Q: An aspartate sits on a strand of this binding site, a charge in the company of aromatic and aliphatic side chains. It belongs to the target, a putative SnoaL-like aldol condensation-catalyzing enzyme from Eubacteriales.

The target sequence is: MTNKEVVAAMYKEFFNDHDVNAALKYVREDYIQHNPGVTQGRAGLMEGFAKKFEVDPTFHLEIKMMIEDGDMIAVYLKNVDPEGNTKCRVVDIYRMEDGKLAEHWDVLQPC

The starting binder, a nanobody, is: QVQLVETGGGLVQPGGSLRLSCTASGFTFSDYDMNWVRQAPGKGLEWLSSIYSDSGSTTYADSVKGRFTISRDNAKNTLYLQMNSLQPDDTAVYFCAREEASGGGPPIVYWGQGTQVTVSS

Computed backbone of the complex, before any changes:
Amino acid sequence: MTNKEVVAAMYKEFFNDHDVNAALKYVREDYIQHNPGVTQGRAGLMEGFAKKFEVDPTFHLEIKMMIEDGDMIAVYLKNVDPEGNTKCRVVDIYRMEDGKLAEHWDVLQPC
Amino acid sequence: QVQLVETGGGLVQPGGSLRLSCTASGFTFSDYDMNWVRQAPGKGLEWLSSIYSDSGSTTYADSVKGRFTISRDNAKNTLYLQMNSLQPDDTAVYFCAREEASGGGPPIVYWGQGTQVTVSS
């Protein structure tokens, strides 16, 4: 799989199908997150989104644009409600390593 | 600081009704989607219903559809759950939760202390 294909699969399977175990396929165990206050690593990502999916089973992200430069991928996306209205706009930035997500930054613009 | 306080729980007979309230403070209530979830004894969390801030639309778990109604009063910073036709398997601690919009970074999930609902004859 290309790096773009890995990222797209992660959005489909993990973020949108709410299958936290998809991270075992696509995310490095030592995953680094730059969001303050998050539990680090792949396990921290899985735990954080397991809680999110329990309280919000309608969580959904629409990819609008994906830009790749070397091992860096930027994803412009919308977090949407079930009617398709935008809840916020997001740029997720990933560093890829050995065909897996290794490091993450984001910027959010609330509506 | 974000605070959510659930009230309105209690003991009710099967077939009865209760209305739960969740009073919010420390944030602009009208900007956030809100959820009701519950936890029965010895069980995990169960999502019940959501109400969306931008559309006002609502969604329900199949287990409560037609019996429970979520609503909100943004002027009072209060979320409601009207529960009708209560049965013993509705016995649980009921929580309201503030939804945090996010992308690929894990959001913080805010919820209150909960209110106990017991359905027993």

How should I read the candidates?

A: Every structure and every effect on binding is a computational judgement from a modelled interface, not a measurement. Numbering runs sequentially along each chain, with no antibody scheme. Mutations are always in the binder, and each candidate is compared with the parent sequence, the best design so far.

Q: P107 in CDR3 rests against target F49 and K52. Is P107G predicted to improve on the parent sequence?

A: No, it is a step backward. The candidate has no reliable pose, so lost packing or a looser loop in this parent sequence is only a guess.

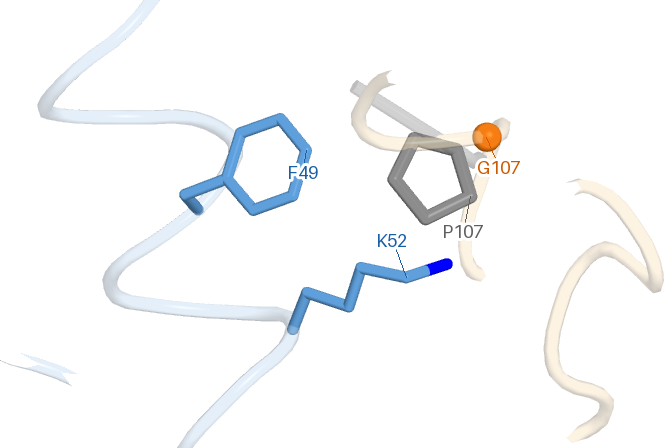
P107G beside target F49 and K52, with the old side chain gray, the new one orange and target residues blue. Dashes in these pictures mark polar contacts in a single prediction; only those that persist from model to model count as bonds in the text.

Q: The backbone of S102 in CDR3 hydrogen-bonds to target N79. Will the target be bound less tightly after S102D?

A: Yes, far less tightly, by prediction. No dependable complex emerges, but a carboxylate may be costly to bury here.

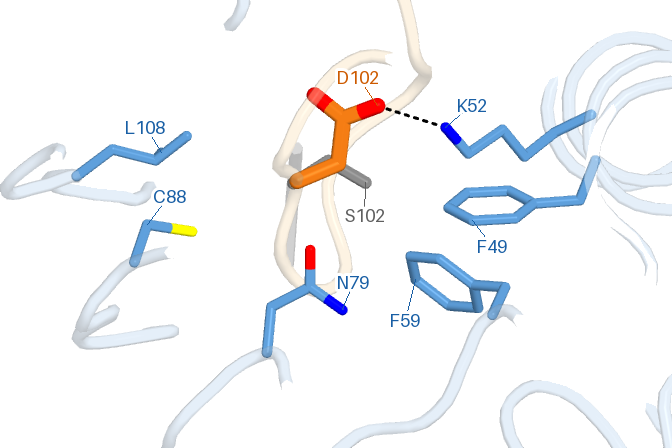
S102D with target F49, K52, N79 and C88.

Q: A101 in CDR3 lies against target K87 and C88. Is binding preserved with A101Y?

A: No, predicted binding is reduced. The binder's placement is uncertain; perhaps the ring is too large for a space that suits a methyl group.

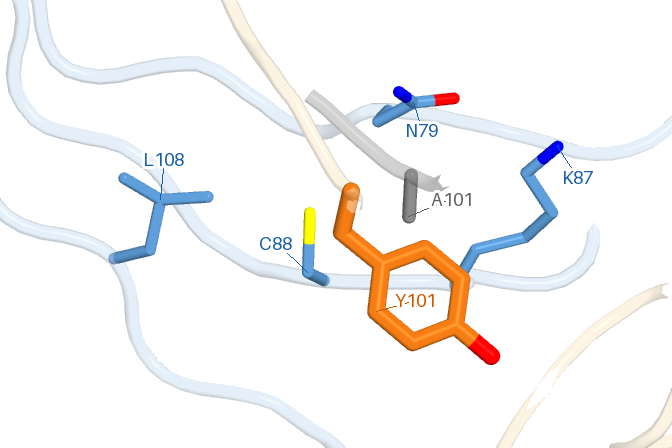
A101Y with target N79, K87, C88 and L108.

Q: G105 in CDR3 grazes target Q33, N35, F49, D92, H104 and D106. How does G105L change binding?

A: It sharply erodes predicted binding. There is no trustworthy pose to inspect, though so many close neighbours suggest little room for leucine.

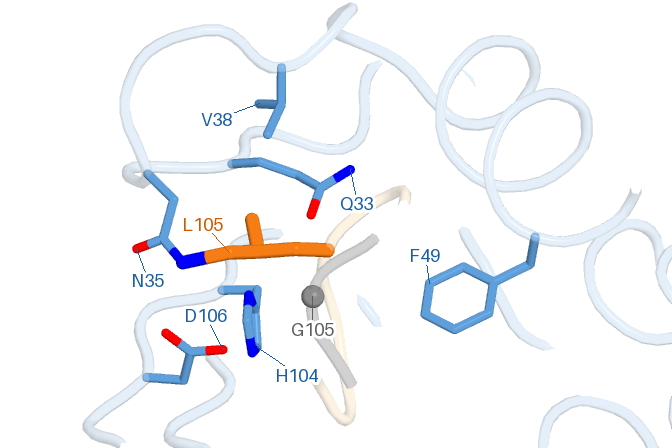
G105L with target Q33, N35, F49, H104 and D106.

Q: D54 in CDR2 sits near target D81, another negative charge. Is complex formation favoured or disfavoured by D54A?

A: Strongly favoured, in the prediction. A54 makes no stable contact, so the gain probably comes from removing repulsion. D54A enters the parent sequence.

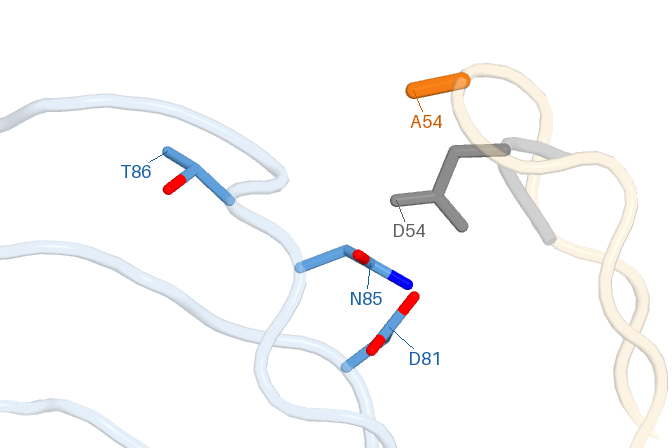
D54A with target D81, N85 and T86.

Q: P106 in CDR3 nestles against target Q33, V38, L45, G48 and F49. How does P106G affect the thermodynamic favourability of binding?

A: It is computed to go down steeply. The G106 backbone hydrogen-bonds to target K52, and binder P107 reaches target G48, but these apparently cannot replace proline's packing and rigidity.

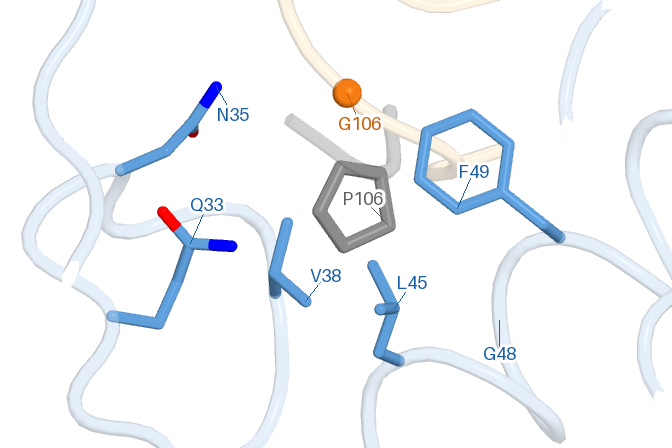
P106G with target Q33, V38, L45, G48 and F49.

Q: The backbone of G104 in CDR3 hydrogen-bonds to target D92, that strand aspartate. Is G104K predicted to be an improvement?

A: No, a large step backward. K104 forms a salt bridge with target D92, hydrogen-bonds to Y94 and presses against F15, L61 and V90, while binder S55 and E99 gain contacts. However, binder E99, A101 and S102 lose their respective links to target K87, C88 and N79. Accommodating lysine seems to displace the rest of the loop.

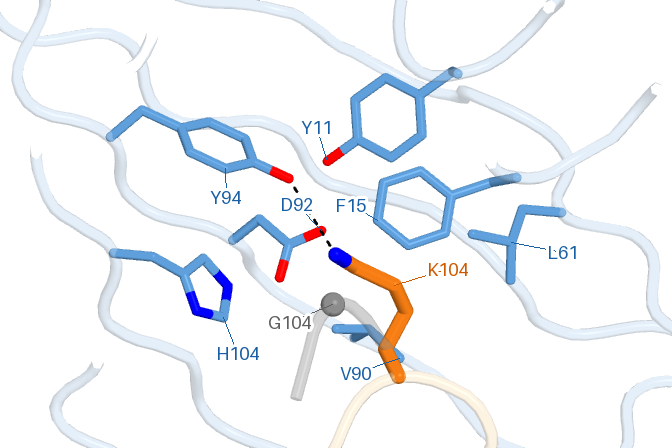
G104K, with the old binder laid onto the new pose, among target F15, L61, V90, D92 and Y94.

Q: S57 in CDR2 hydrogen-bonds to target E83. Will the target be bound less tightly after S57I?

A: No, about equally tightly, as modelled. I57 leans on the same glutamate, suggesting that the hydrogen bond is dispensable. The parent sequence keeps serine.

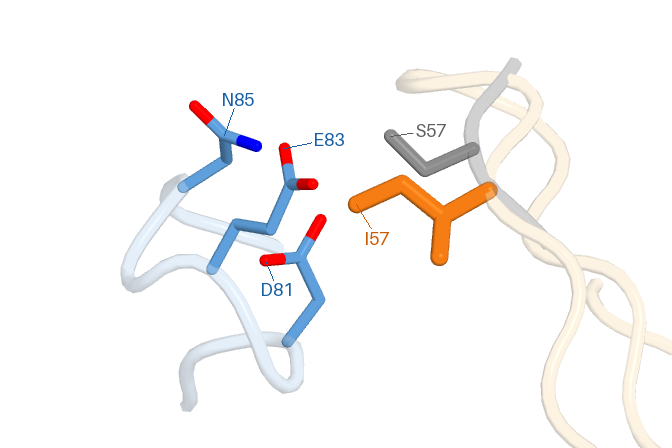
S57I with target D81, E83 and N85.

Q: In CDR3, the E100 backbone bonds to target K52, G103 skims target F15, F49, F59, L61, L77, V90 and D92, and G105 has its light contacts. Is binding preserved with E100D, G103E and G105Q together?

A: No, it is predicted to fall. D100 has no lasting contact, and E103 only brushes target F59, N79 and L108. Q105 meets target F15, F49 and H104 and hydrogen-bonds to Y31 and Y94. Despite further gains outside CDR3, binder S102 and G104 lose their backbone bonds, and A101 leaves target C88. The loop may be unseated, but no single mutation can be blamed.

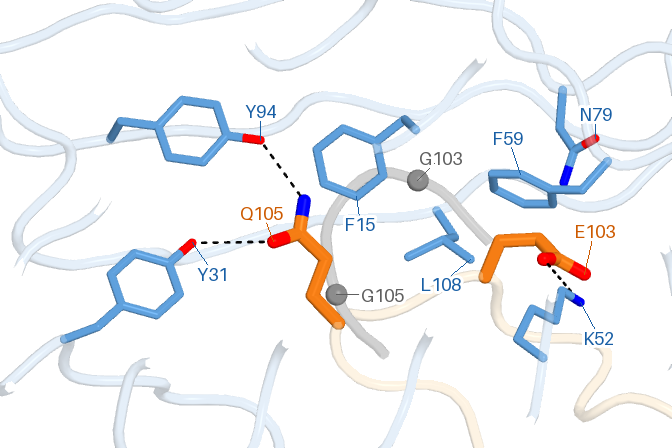
G105Q and G103E with target F15, Y31, F59, N79 and Y94.

Q: Y52 in CDR2 hydrogen-bonds to target T58 and lies against D81 and P82. In CDR3, E99 forms salt bridges with target K52 and K87 while touching D56, and I108 grazes target P36. How do Y52W, E99D and I108L together change binding?

A: They erode predicted binding. W52 retains only target P82, and L108 has no stable partner. D99 keeps both bridges and stays near target D56, without the packing. The thinner contacts may explain the decline, though the mutations are not separated.

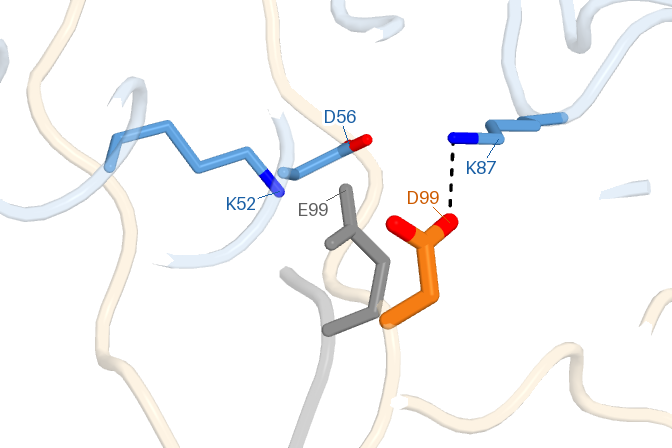
E99D with target K52, D56 and K87.

Q: Y52, S57 and P106 still engage the target around P82, E83 and F49 respectively. Is complex formation favoured by combining Y52W, S57K and P106F?

A: It is heavily disfavoured in the prediction. W52 keeps target D81 and P82 without the T58 bond, and K57 forms a salt bridge with target E83. F106 trades proline's whole patch for target N35, while binder P107 shifts from target K52 to G48. Losing that patch is a plausible cause, consistent with P106G, but is not isolated here.

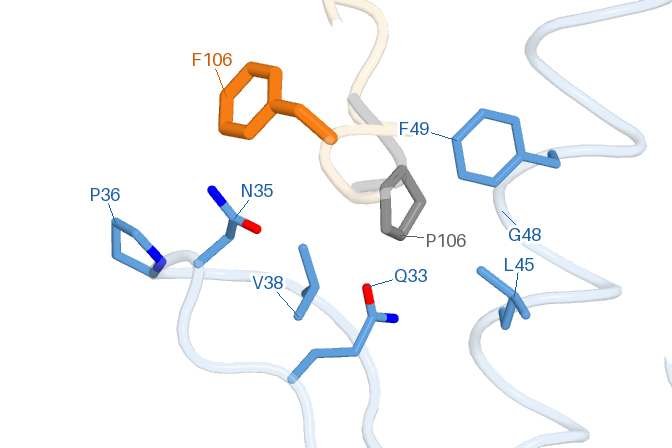
P106F with target Q33, N35, V38, G48 and F49.

Q: E99 bridges target K52 and K87 but sits against the like-charged D56. How does E99I affect the favourability of binding?

A: It is computed to go up. I99 packs against target V55 and D56, while binder P106 gains target N35 and loses Q33, G48 and F49. Nonpolar contact and relief from repulsion seem to outweigh the lost bridges. E99I joins D54A in the parent sequence.

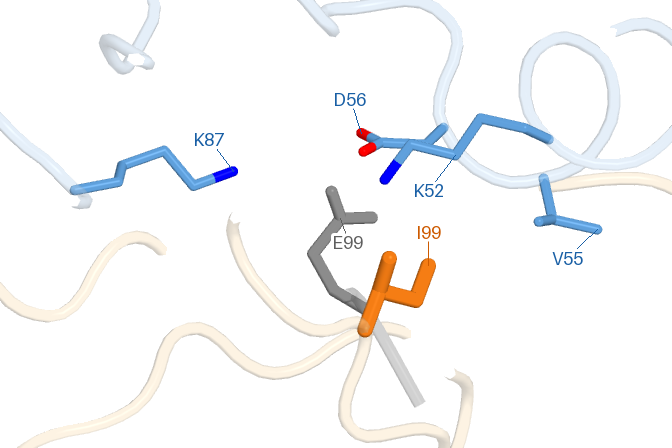
E99I with target K52, V55, D56 and K87.

Q: S53 in CDR2 has no consistent contact with the target. Is S53A predicted to be an improvement?

A: No, roughly equal. Alanine finds no partner either, which probably explains the indifference. Serine stays.

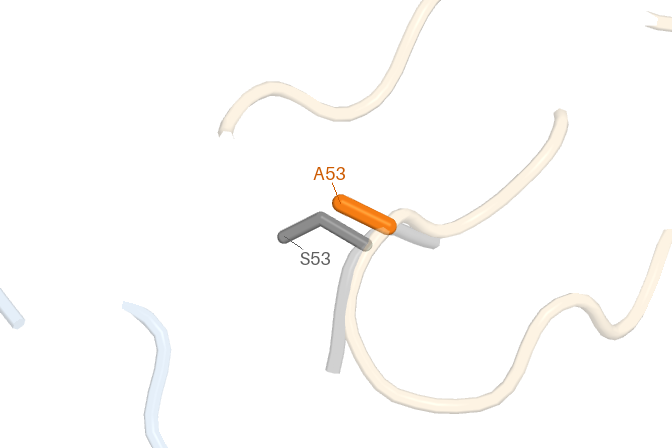
S53A, with no target residue near enough to draw.

Q: S55 in CDR2 brushes target D81, E83 and N85, while the S102 and G104 backbones bond to target N79 and D92. Will the target be bound less tightly after S55H, S102E and G104V?

A: Yes, much less tightly, by prediction. No credible pose is available and the blame cannot be divided, although the result echoes S102D and G104K.

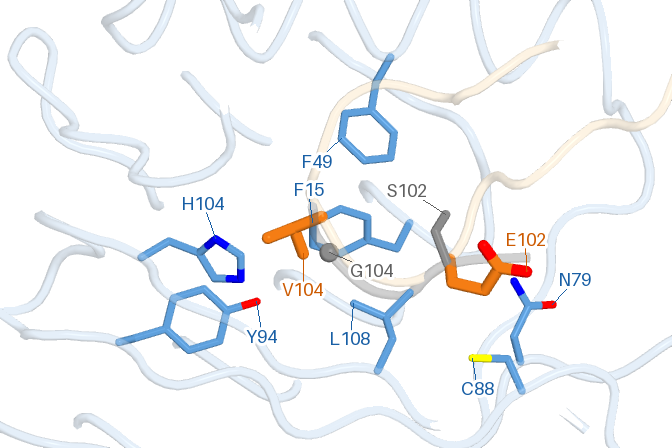
G104V and S102E with target F15, F49, N79, C88 and Y94.

Q: In CDR3, E100 now only grazes target K52, P107 rests on target F49 and K52, and I108 has no steady partner. Is binding preserved with E100D, P107G and I108E?

A: Preserved and greatly improved, as modelled. The D100 backbone bonds to target K52, G107 has no stable contact, and E108 skims target P36. In the framework, binder L45 gains packing and a backbone bond with target E54, and binder W47 reaches target T58. Binder V37, Y52 and A54 lose their respective links to target V55, T58 and N85.

The binder may be settling differently, but no mutation earns the credit alone. P107G by itself and E100D in another combination fare worse in earlier parent sequences, so context appears to matter. All three are carried forward.

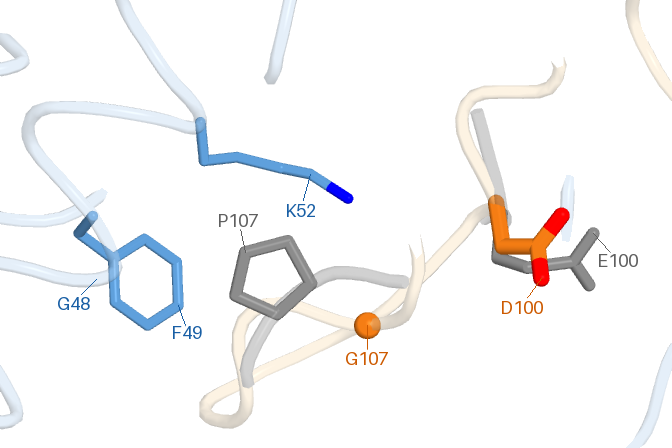
P107G and E100D with target G48, F49 and K52.

Q: S55 now hydrogen-bonds to target D81 and touches N85. Binder G104 holds target D92, and binder P106 lies on target V38 and F49 with a backbone bond to K52. How do S55T, G104L and P106N change binding?

A: They severely erode predicted binding. Without a reliable pose, contacts cannot explain it, though other replacements of G104 and P106 also fare poorly.

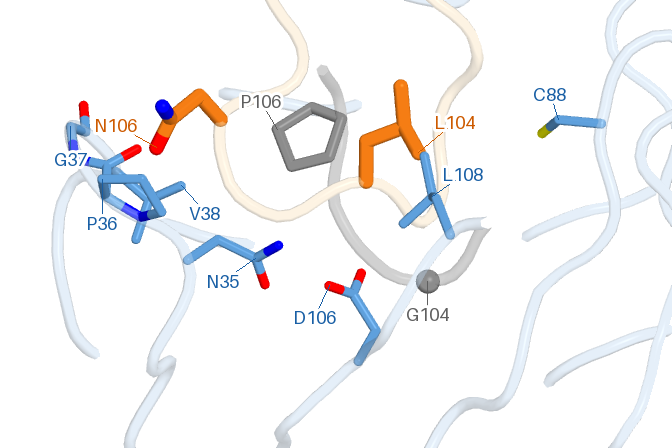
G104L and P106N, laid onto the earlier design's pose, with target N35, V38, D106 and L108.

Q: G103 lightly touches the mostly hydrophobic patch around target F15, F59 and V90. Is complex formation favoured or disfavoured by G103R?

A: Strongly disfavoured, in the prediction. The R103 backbone bonds to target N35, but binder A101 loses target K87, and binder S102 loses its bonds to target K52 and N79. A long, charged side chain probably forces the loop out of place.

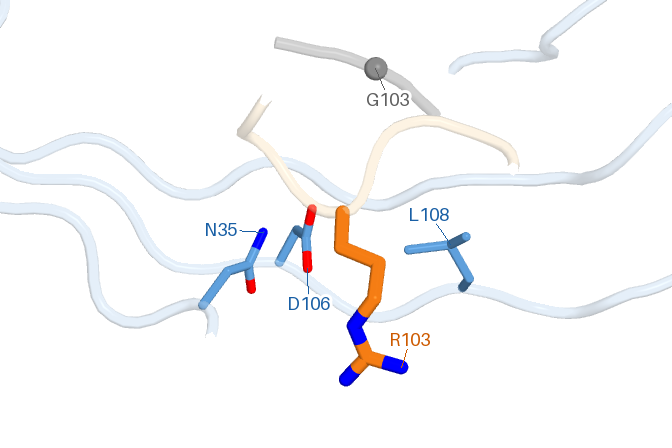
G103R, with the old binder laid onto the new pose, beside target N35, D106 and L108.

Q: Which design ranks best overall?

A: The one carrying D54A, E99I, E100D, P107G and I108E. It is predicted to bind far better than the start, with a confidently modelled interface.

Its sequence is: QVQLVETGGGLVQPGGSLRLSCTASGFTFSDYDMNWVRQAPGKGLEWLSSIYSASGSTTYADSVKGRFTISRDNAKNTLYLQMNSLQPDDTAVYFCARIDASGGGPGEVYWGQGTQVTVSS

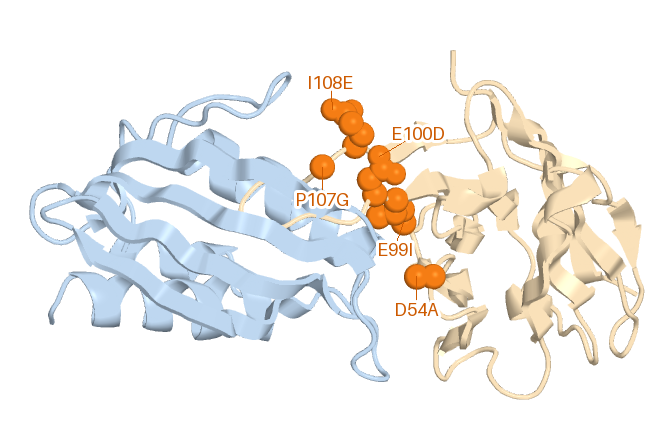
The whole final complex, with the target pale blue, the binder pale orange and side chains that differ from the start as orange spheres.

Q: What does this target want from a binder?

A: The predictions favour a compact CDR3 tip. That means a small A101 against target K87 and C88, S102 bonding to target K52 and N79, and glycines at binder positions 103 to 105, with the G104 backbone reaching target D92. They also favour proline at binder position 106, against target V38 and F49.

Around that tip, they favour uncharged side chains near the target's aspartates: alanine at binder position 54 and isoleucine at 99. Binder I99 and framework L45, W47 and W111 form a hydrophobic cluster around target V55. Binder D33 supplies a salt bridge to target K87, binder Y52 lays its ring against target D81, P82 and K87, and binder S55 hydrogen-bonds to target D81. Binder D100, G107 and E108 are supported only as a set, while positions 53 and 57 tolerate the mutations tried singly.

The predictions argue against adding bulk or charge at binder positions 101 to 105, replacing P106, or keeping aspartate at 54. Even a new salt bridge can be a poor trade when the loop gives up its existing contacts.